The target was a DJ-1/PfpI domain-containing protein from Mycoplasmatota.

Target sequence: MNLLVIIEDNFKDVELVTPLTIFQTSQKFNKIDFYNPTLKVAKGVNGLAKIENIHNEININDYDMVFIPGGPGSQDLRKNLKSINIINQLYEKMNKKLVAICDAPNVLSEHKIIQNEKFSSYPTDWSSEYRTSNWTTELISKSNNKLYTGNSPYSSAKLAFMVIIEVFGYDVALKTYQIFAGSPDAKEIVL

Starting nanobody sequence: QVQLVESGGGVVQPGRSLRLSCAASGFTFSAGHQGWYRQAPGKQRELVASINEDYDYINYADSVKGRFTISRDNSKNTMYLQMNSLKPEDTAVYYCAKYEYKGGKFKQYWGQGTQVTVSS

Structure prediction before any mutation:
Amino acid sequence: MNLLVIIEDNFKDVELVTPLTIFQTSQKFNKIDFYNPTLKVAKGVNGLAKIENIHNEININDYDMVFIPGGPGSQDLRKNLKSINIINQLYEKMNKKLVAICDAPNVLSEHKIIQNEKFSSYPTDWSSEYRTSNWTTELISKSNNKLYTGNSPYSSAKLAFMVIIEVFGYDVALKTYQIFAGSPDAKEIVL
Amino acid sequence: QVQLVESGGGVVQPGRSLRLSCAASGFTFSAGHQGWYRQAPGKQRELVASINEDYDYINYADSVKGRFTISRDNSKNTMYLQMNSLKPEDTAVYYCAKYEYKGGKFKQYWGQGTQVTVSS
């Protein structure tokens, strides 16, 4: 599976690094690419992560899933129409899977990429009008088998494991968990 | 109370077909990722086929691709496995399974199994 990460400067470090590490551990992702229309480098808001191999142009037909970390960078995403259009093309027009966490699902609701789908997000003050009747306080949510959202930095690992279960099955997710949690004999995924 | 009940197993000759059914109560198959597993004598349980909520991801074990078909009937809350061109190596107990996220756990629920025996 080929993953596209829509990235902004000041992304939340744990919300990128934790899911991507879990996805890599599953050995089911052939490609993980980063996109921003102008940035060459993106730095996490916590100063712990730095992404240097950012594509400014991509072929959307190469990807099966789009991932969007949250954090203060979501404020830049709100205004980044090139990135918003790519997300909309992949999710709405091409029926690809969309994973978003924290404040990022709020941006998707603002831009009507999420319309009636159940979603989880961080309850930021700015987003109150975009957290409508389909918004939930659940830590993680799935909808229509293609939208997967988490509400917070705390949801990062749970969101990633839900995606692996839903896409690749429980056996792949359990094997991933055994490695990631240092629990080689685990019979269930406890997060 | 969550229950999964398999049926449709039996003894058949090589090259014949069987259709397994898994009826659910206490939850619905229309949600989440579910599948069929099998366990041959002296071997570990293995995934045979799995299907998600909208059929946009169906996974088959390499040993059954092109011969087995997983499907679901939401009106009957039942999952099926159509097994064509059966081989002696398909002899196993077949289980249906479904996962659920509850109380901080991703937990898998199992049926009691149905025996399939393929012999001449």
């Amino acid at each position: 599976m080929n993953l596209l990460v829509i990235i902004e400067d000041n992304f939340k470090d744990v919300e990128l690094v934790t899911p991507l590490t879990i996805f890599q551990t599953s050995q089911k992702f052939n490609k993980i690419d980063f996109y921003n229309p102008t940035l060459k480098v993106a730095k996490g808001v916590n100063g712990l992560a730095k992404i240097e191999n950012i594509h400014n142009e991509i072929n959307i037909n190469d990807y099966d899933m789009v991932f969007i970390p949250g954090g203060p960078g979501s404020q830049d995403l709100r205004k980044n129409l090139k990135s918003i259009n790519i997300i909309n093309q992949l999710y709405e027009k091409m029926n690809k899977k969309l994973v978003a966490i924290c404040d990022a699902p709020n941006v998707l609701s603002e831009h009507k990429i999420i319309q009636n789908e159940k979603f989880s997000s961080y309850p930021t003050d700015w987003s109150s009008e975009y957290r409508t009747s389909n918004w939930t306080t659940e830590l993680i949510s799935k909808s229509n088998n293609k939208l997967y959202t988490g509400n917070s930095p705390y949801s990062s690992a749970k969101l990633a494991f839900m995606v692996i279960i839903e896409v690749f099955g429980y056996d792949v997710a359990l094997k991933t968990y055994q490695i990631f949690a240092g629990s080689p004999d685990a019979k269930e995924i406890v997060l | 109370q969550v229950q999964l009940v398999e049926s449709g197993g039996g003894v058949v000759q090589p090259g014949r077909s069987l259709r397994l059914s898994c009826a659910a109560s206490g939850f619905t198959f229309s949600a989440g990722h579910q599948g069929w597993y099998r366990q041959a004598p002296g071997k570990q349980r293995e995934l045979v086929a799995s299907i998600n909520e909208d059929y946009d991801y169906i996974n088959y074990a390499d040993s059954v691709k092109g011969r087995f078909t997983i499907s679901r009937d939401n009106s009957k809350n039942t999952m099926y496995l159509q097994m064509n061109s059966l081989k002696p190596e398909d002899t196993a107990v077949y289980y249906c399974a479904k996962y659920e996220y509850k109380g901080g756990k991703f937990k898998q629920y199992w049926g009691q199994g149905t025996q399939v025996t393929v012999s001449s």

Every structure and binding outcome here is a prediction, with no measurement behind it.

The first variant changed binder His33 to Tyr. In CDR1, this histidine lay against target Glu166 and Gly169. The edit was predicted to impair binding and was dropped. No reliable pose emerged, so crowding by the larger ring was only a possibility.

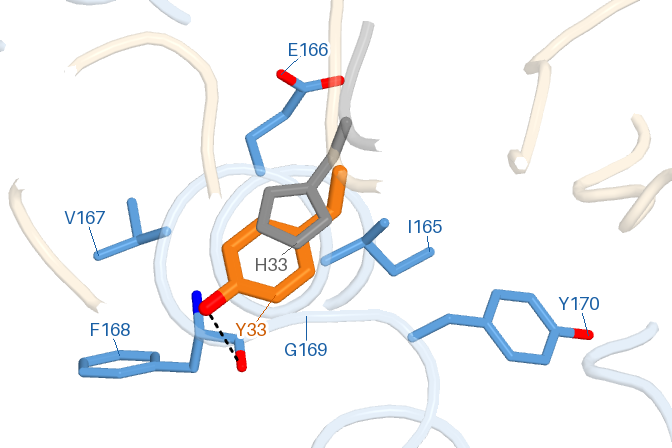
His33 to Tyr, with the old side chain in gray, the new one in orange and target Ile165 through Tyr170 in blue. Only one of the repeated predictions is pictured each time, with dashes for its possible hydrogen bonds; the discussion ignores those that don't recur across predictions.

Next came Phe106 to Ser in CDR3. The phenylalanine sat among target Ile140, Met162, Ile165, Ile189 and Leu191, while its backbone hydrogen-bonded to Tyr170 and Ile189. This variant scored below the parent. Its pose was uncertain, but a small polar serine would probably leave that hydrophobic pocket unfilled.

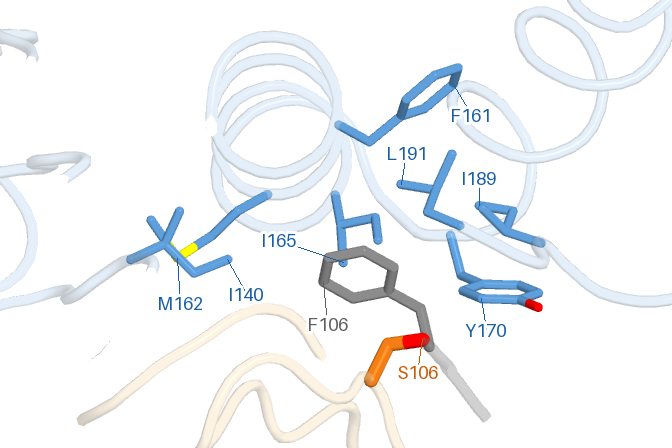
Phe106 to Ser, with target Ile140, Met162, Ile165, Ile189 and Leu191.

Another variant combined His33 to Phe, beside target Glu166 and Gly169, with Glu53 to Asp and Asp54 to Gly, two CDR2 positions touching target Asn145. The modelled interaction got weaker. Without a dependable pose, the three effects could not be separated.

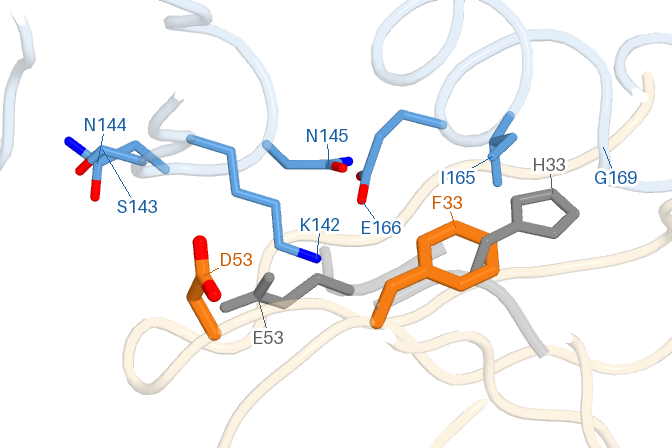
His33 to Phe and Glu53 to Asp, with target Lys142, Asn145, Glu166 and Gly169.

Asn52 to Asp was paired with Gln108 to Leu. The CDR2 asparagine grazed target Glu166, and the CDR3 glutamine rested on target Tyr170. The pair was predicted to be deleterious. The binder could not be placed with confidence; an acid near Glu166 might have been repelled, but neither edit was isolated here.

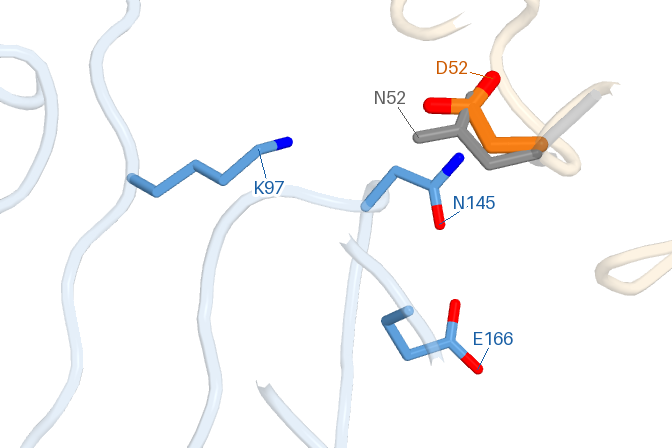
Asn52 to Asp, overlaid on the parent's pose, with target Lys97, Asn145 and Glu166.

Glu53 to Ala shortened a side chain lying against target Asn145. This was predicted to improve binding, and the variant became the parent. Alanine kept the contact, and the backbones of binder Ser30 and Gly32 gained hydrogen bonds to Asn145, although binder Asp56 lost its salt bridge to target Lys97. A small neutral residue may have let CDR1 settle closer.

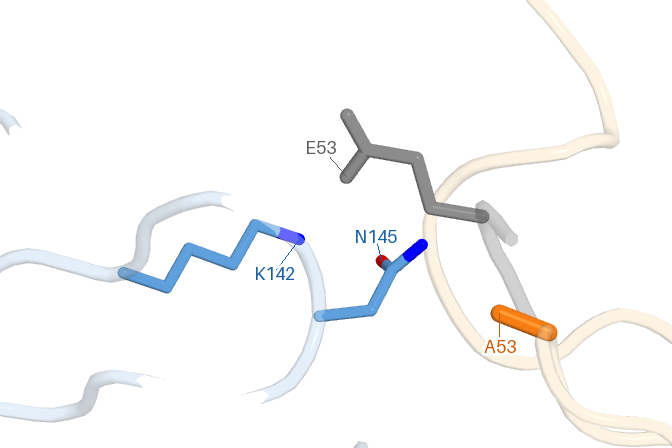
Glu53 to Ala, with target Lys142 and Asn145.

On that parent came His33 to Phe, Ala53 to Asp and Gln108 to Leu. The histidine touched target Glu166, Phe168 and Gly169, the alanine Asn145, and the glutamine Tyr170. The variant scored far below the parent and had no trustworthy pose. Every variant with a larger ring at position 33 had now lost ground, suggesting limited room, though the restored acid at 53 was also suspect.

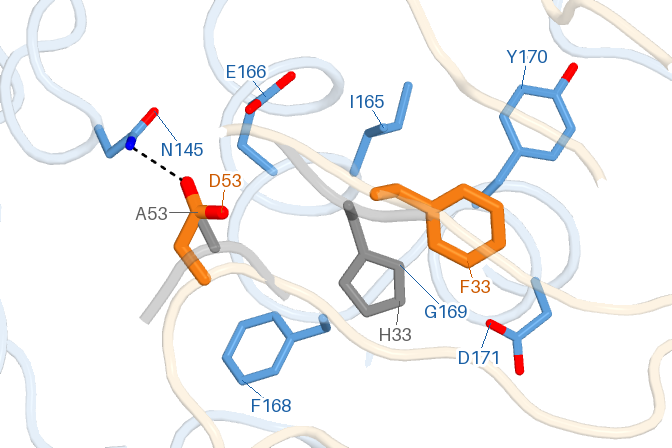
His33 to Phe and Ala53 to Asp, with target Asn145, Glu166, Phe168 and Gly169.

Gly104 to Asn altered a CDR3 residue that shared a backbone hydrogen bond with target Leu191. The edit was predicted to be neutral, so the parent stayed. Asparagine preserved that bond, which needs no particular side chain. It also leaned on Leu191, and binder His33 gained a hydrogen bond to target Gly169, without net benefit.

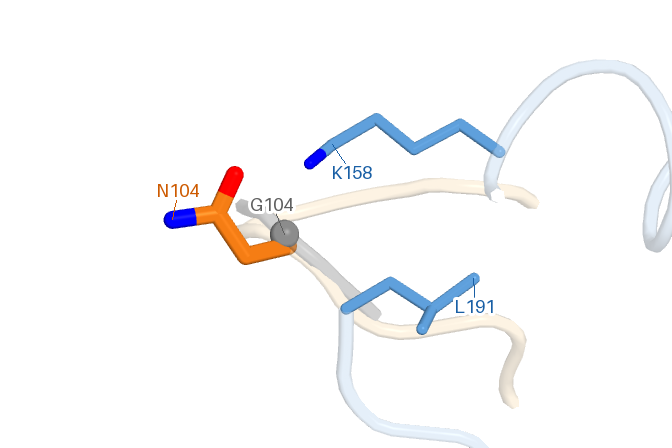
Gly104 to Asn, with target Lys158 and Leu191.

His33 to Val came with Tyr55 to Gly. The histidine met target Glu166, Phe168 and Gly169, whereas the CDR2 tyrosine had no lasting contact. The modelled interaction got much stronger, and both edits were kept. Neither new residue steadily touched the target. Binder Gly32 lost its bond to target Asn145, and binder Lys98 no longer sat near the like charge of target Lys142. Relief of crowding or repulsion was plausible, but the contacts did not clearly explain so large a gain or say which edit mattered.

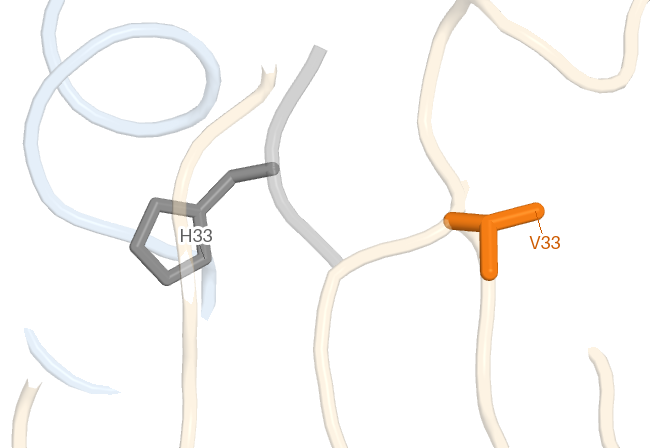
His33 to Val, with the old binder overlaid on the new pose and no target residue near enough to draw.

Three CDR3 edits followed: Tyr99 to Phe, Tyr101 to Asn and Phe106 to Tyr. Tyr99 hydrogen-bonded to target Lys142 and Glu166, Tyr101 lay on target Ile140 and Lys158, and Phe106 filled the hydrophobic pocket. The result was expected to be a much weaker binder. Phe99, lacking a hydroxyl, lost both bonds, and Asn101 hardly reached the target. Tyr106 bonded to Glu166 but gave up its backbone bonds and much of the pocket. Any of these losses could have contributed.

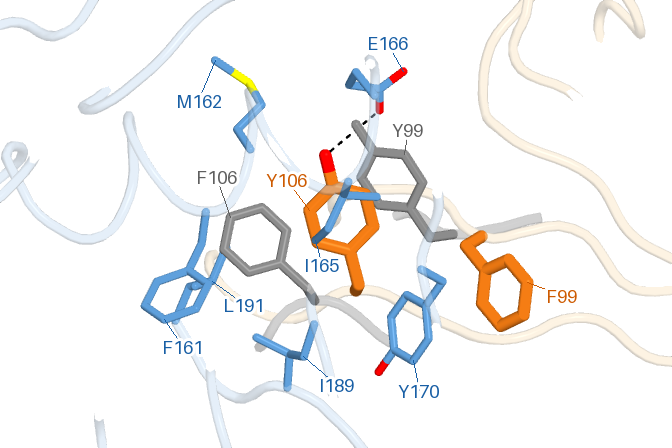
Phe106 to Tyr and Tyr99 to Phe, with target Ile165, Glu166, Tyr170 and Leu191.

Asp54 to Gly was tried with Gln108 to Thr. In this parent the aspartate formed a salt bridge with target Lys97, and the glutamine touched target Tyr170. Together they were predicted to impair binding severely. No clear pose was found, so loss of the salt bridge remained just one candidate cause.

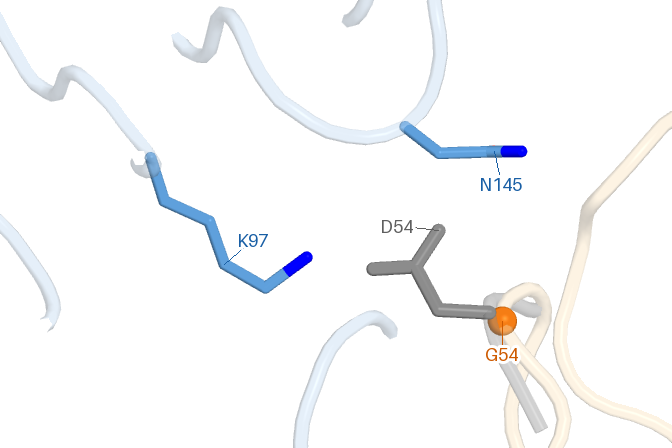
Asp54 to Gly, with target Lys97 and Asn145.

The next variant carried Asn59 to Gly, at a CDR2 position without stable contacts, and Gly104 to Tyr, at the backbone link to target Leu191. It scored below the parent. Tyrosine reached target Leu139 and Lys158, but the backbone bond disappeared and binder Phe106 lost touch with Lys158. The bulky ring may have shifted the loop.

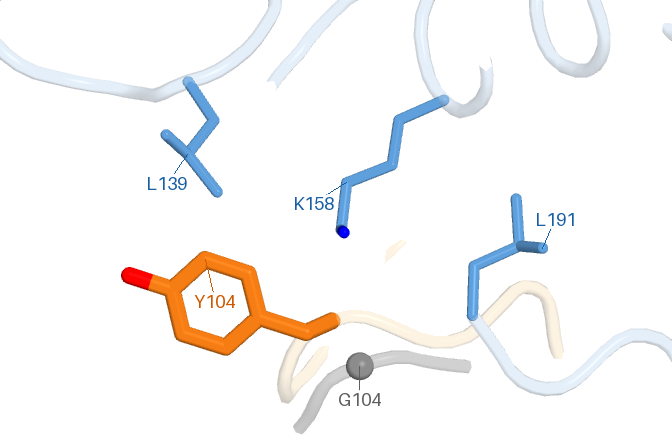
Gly104 to Tyr, with target Leu139, Lys158 and Leu191.

Gln108 to Leu was then made alone, at the contact with target Tyr170. It was predicted to be beneficial and was carried forward. Leucine stayed against Tyr170, and binder Gln34 now packed there too. A nonpolar side chain probably suited the aromatic ring better. The earlier losses involving this edit therefore likely reflected its companions or the different parent.

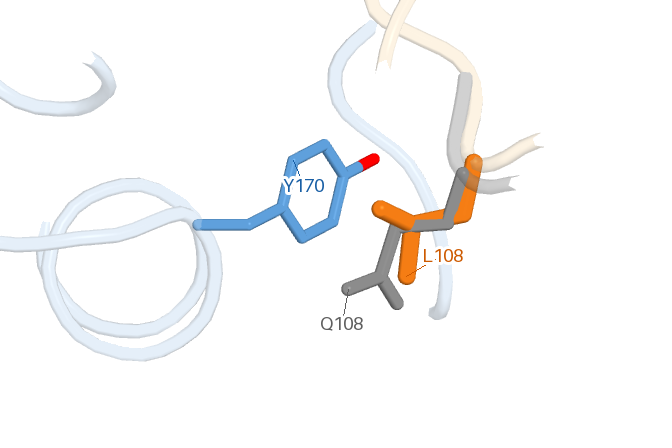
Gln108 to Leu, with target Tyr170.

Ala53 to Asp was also made alone, where alanine touched target Asn145. The modelled interaction got much weaker. Aspartate kept that contact and formed a salt bridge with target Lys142, but it sat near target Glu166, and binder Tyr99 lost its bond to Lys142. Repulsion and a disturbed polar network probably outweighed the new bridge, in keeping with the earlier benefit of removing glutamate here.

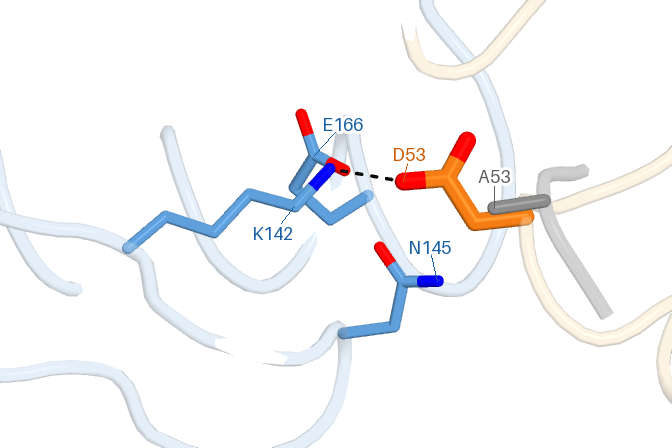
Ala53 to Asp, with target Lys142, Asn145 and Glu166.

Tyr57 to Lys, Tyr101 to Leu and Lys105 to His came together. Tyr57 rested on target Phe168 and Tyr101 on target Ile140 and Lys158, while Lys105 paired with target Glu188 and touched Val190. The set was predicted to be strongly deleterious. Lys57 only brushed target Val167, Leu101 retained just Ile140, and His105 lost the salt bridge. Reduced aromatic packing and the missing charge pair may both have mattered.

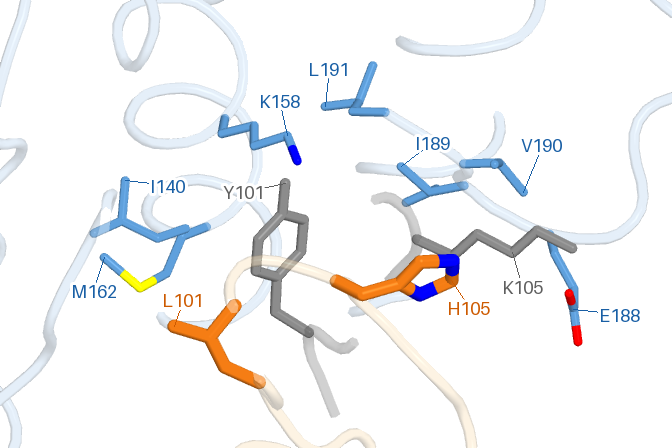
Tyr101 to Leu and Lys105 to His, with target Ile140, Lys158, Glu188 and Val190.

Another variant joined Ala31 to Ser, Gly104 to Asn and Lys105 to Arg. The CDR1 alanine skimmed target Lys142, the glycine bonded to Leu191, and the lysine paired with Glu188. It scored above the parent and replaced it. Ser31 hydrogen-bonded to Lys142, Asn104 and Arg105 preserved the backbone bond and salt bridge, and binder Tyr101 gained a bond to the Leu191 backbone. The added hydrogen bonds may have helped, but no single edit could be credited; Asn104 alone had been neutral in an earlier parent.

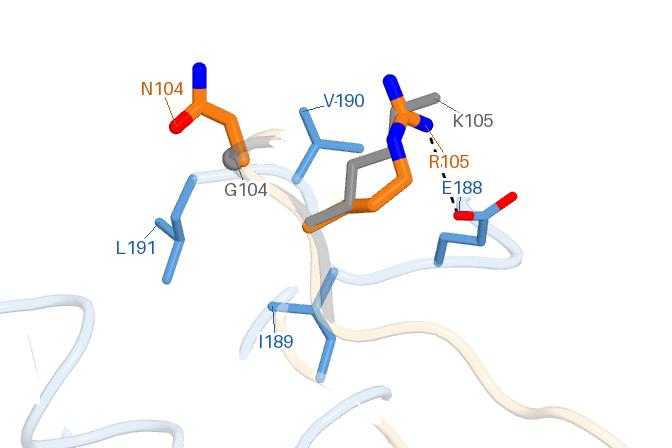
Lys105 to Arg and Gly104 to Asn, with target Glu188 through Leu191.

Tyr101 to Arg replaced the residue that covered target Ile140 and Lys158 and bonded to Leu191. This variant was expected to be a far weaker binder. Arginine found a salt bridge with target Glu138 and held Ile140, adding a bond to its backbone, but left Lys158 and Leu191. Binder Phe106 also lost contact with target Phe161. As with asparagine and leucine here, the missing tyrosine ring seemed hard to replace.

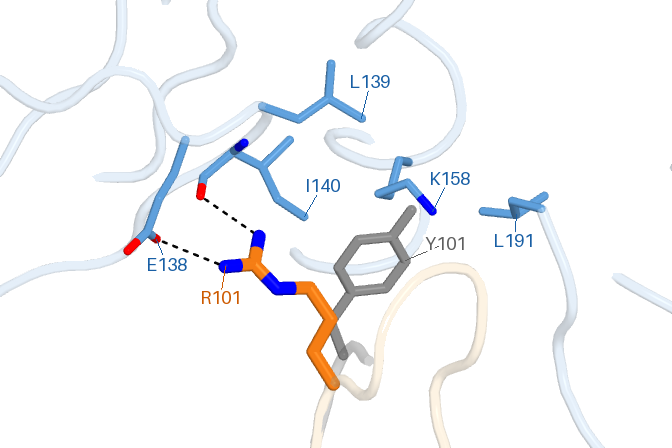
Tyr101 to Arg, with target Glu138, Ile140, Lys158 and Leu191.

Gly32 to Ser accompanied Phe106 to Leu. The glycine lightly touched target Lys142 and Glu166, while the phenylalanine occupied the pocket. The variant scored far below the parent. Ser32 made no persistent contact, and Leu106 kept the backbone bonds but packed against only target Ile165 and Ile189. Leucine probably underfilled the pocket, although the serine could have contributed.

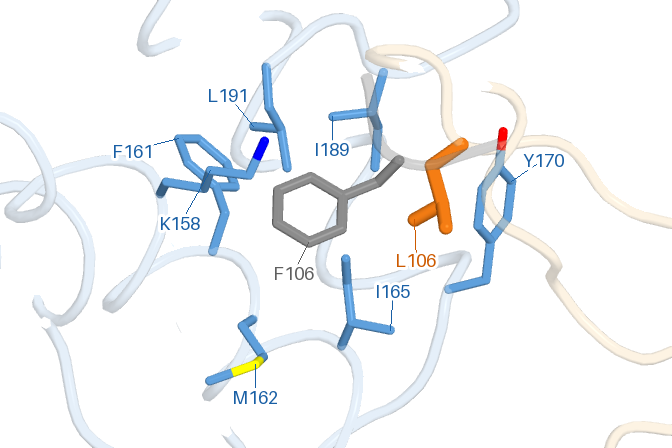
Phe106 to Leu, with target Phe161, Met162, Ile165, Ile189 and Leu191.

Ser31 to His was combined with Tyr99 to Gln. Both old residues hydrogen-bonded to target Lys142, and the tyrosine also engaged target Ile165, Glu166 and Tyr170. The edits were predicted to impair binding greatly. His31 made only glancing contacts, and Gln99 kept Ile165 and the Glu166 bond but lost Tyr170. Neither held Lys142 any longer, a plausible part of the cost.

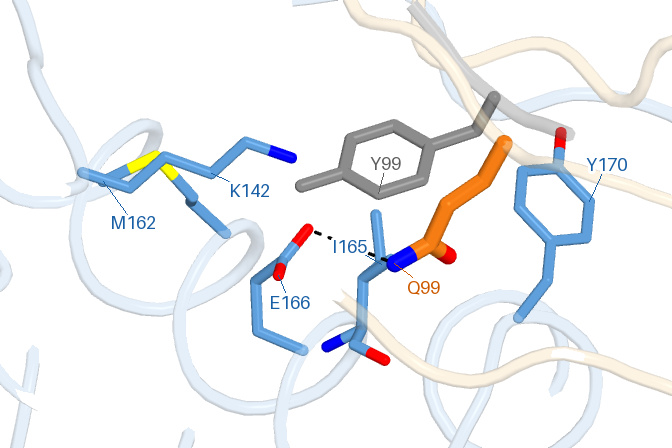
Tyr99 to Gln, with target Lys142, Ile165, Glu166 and Tyr170.

The best design thus carried Ala31 to Ser, His33 to Val, Glu53 to Ala, Tyr55 to Gly, Gly104 to Asn, Lys105 to Arg and Gln108 to Leu. It had a confidently modelled interface and was expected to be a much stronger binder than the starting nanobody.

Final sequence: QVQLVESGGGVVQPGRSLRLSCAASGFTFSSGVQGWYRQAPGKQRELVASINADGDYINYADSVKGRFTISRDNSKNTMYLQMNSLKPEDTAVYYCAKYEYKGNRFKLYWGQGTQVTVSS

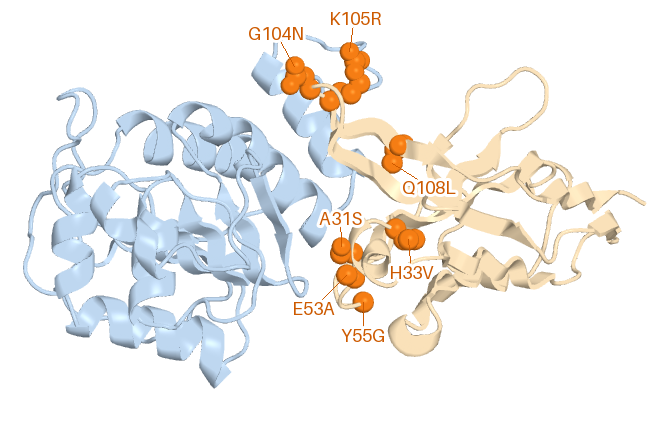
The final complex, with the target in pale blue, the binder in pale orange and side chains that differ from the start as orange spheres.

Against this target, the predictions favored an interface carried by three CDR3 aromatics. Binder Phe106 filled the pocket around target Ile140, Phe161, Met162, Ile165, Ile189 and Leu191. Binder Tyr99 linked target Lys142 and Glu166, and binder Tyr101 covered target Ile140 and Lys158. Around them, the favored binder residues were glycine or asparagine at 104 for the backbone bond to target Leu191, a positive charge at 105 facing target Glu188, and leucine at 108 against target Tyr170.

In the other loops, the predictions favored a small neutral residue at binder position 53. Combined edits also pointed, less firmly, to serine at 31, valine at 33 with glycine at 55, and aspartate at 54 opposite target Lys97. They argued against large rings at 33 or 104, an acid at 53, and replacing any of the three aromatics, even when the exchange offered a new salt bridge.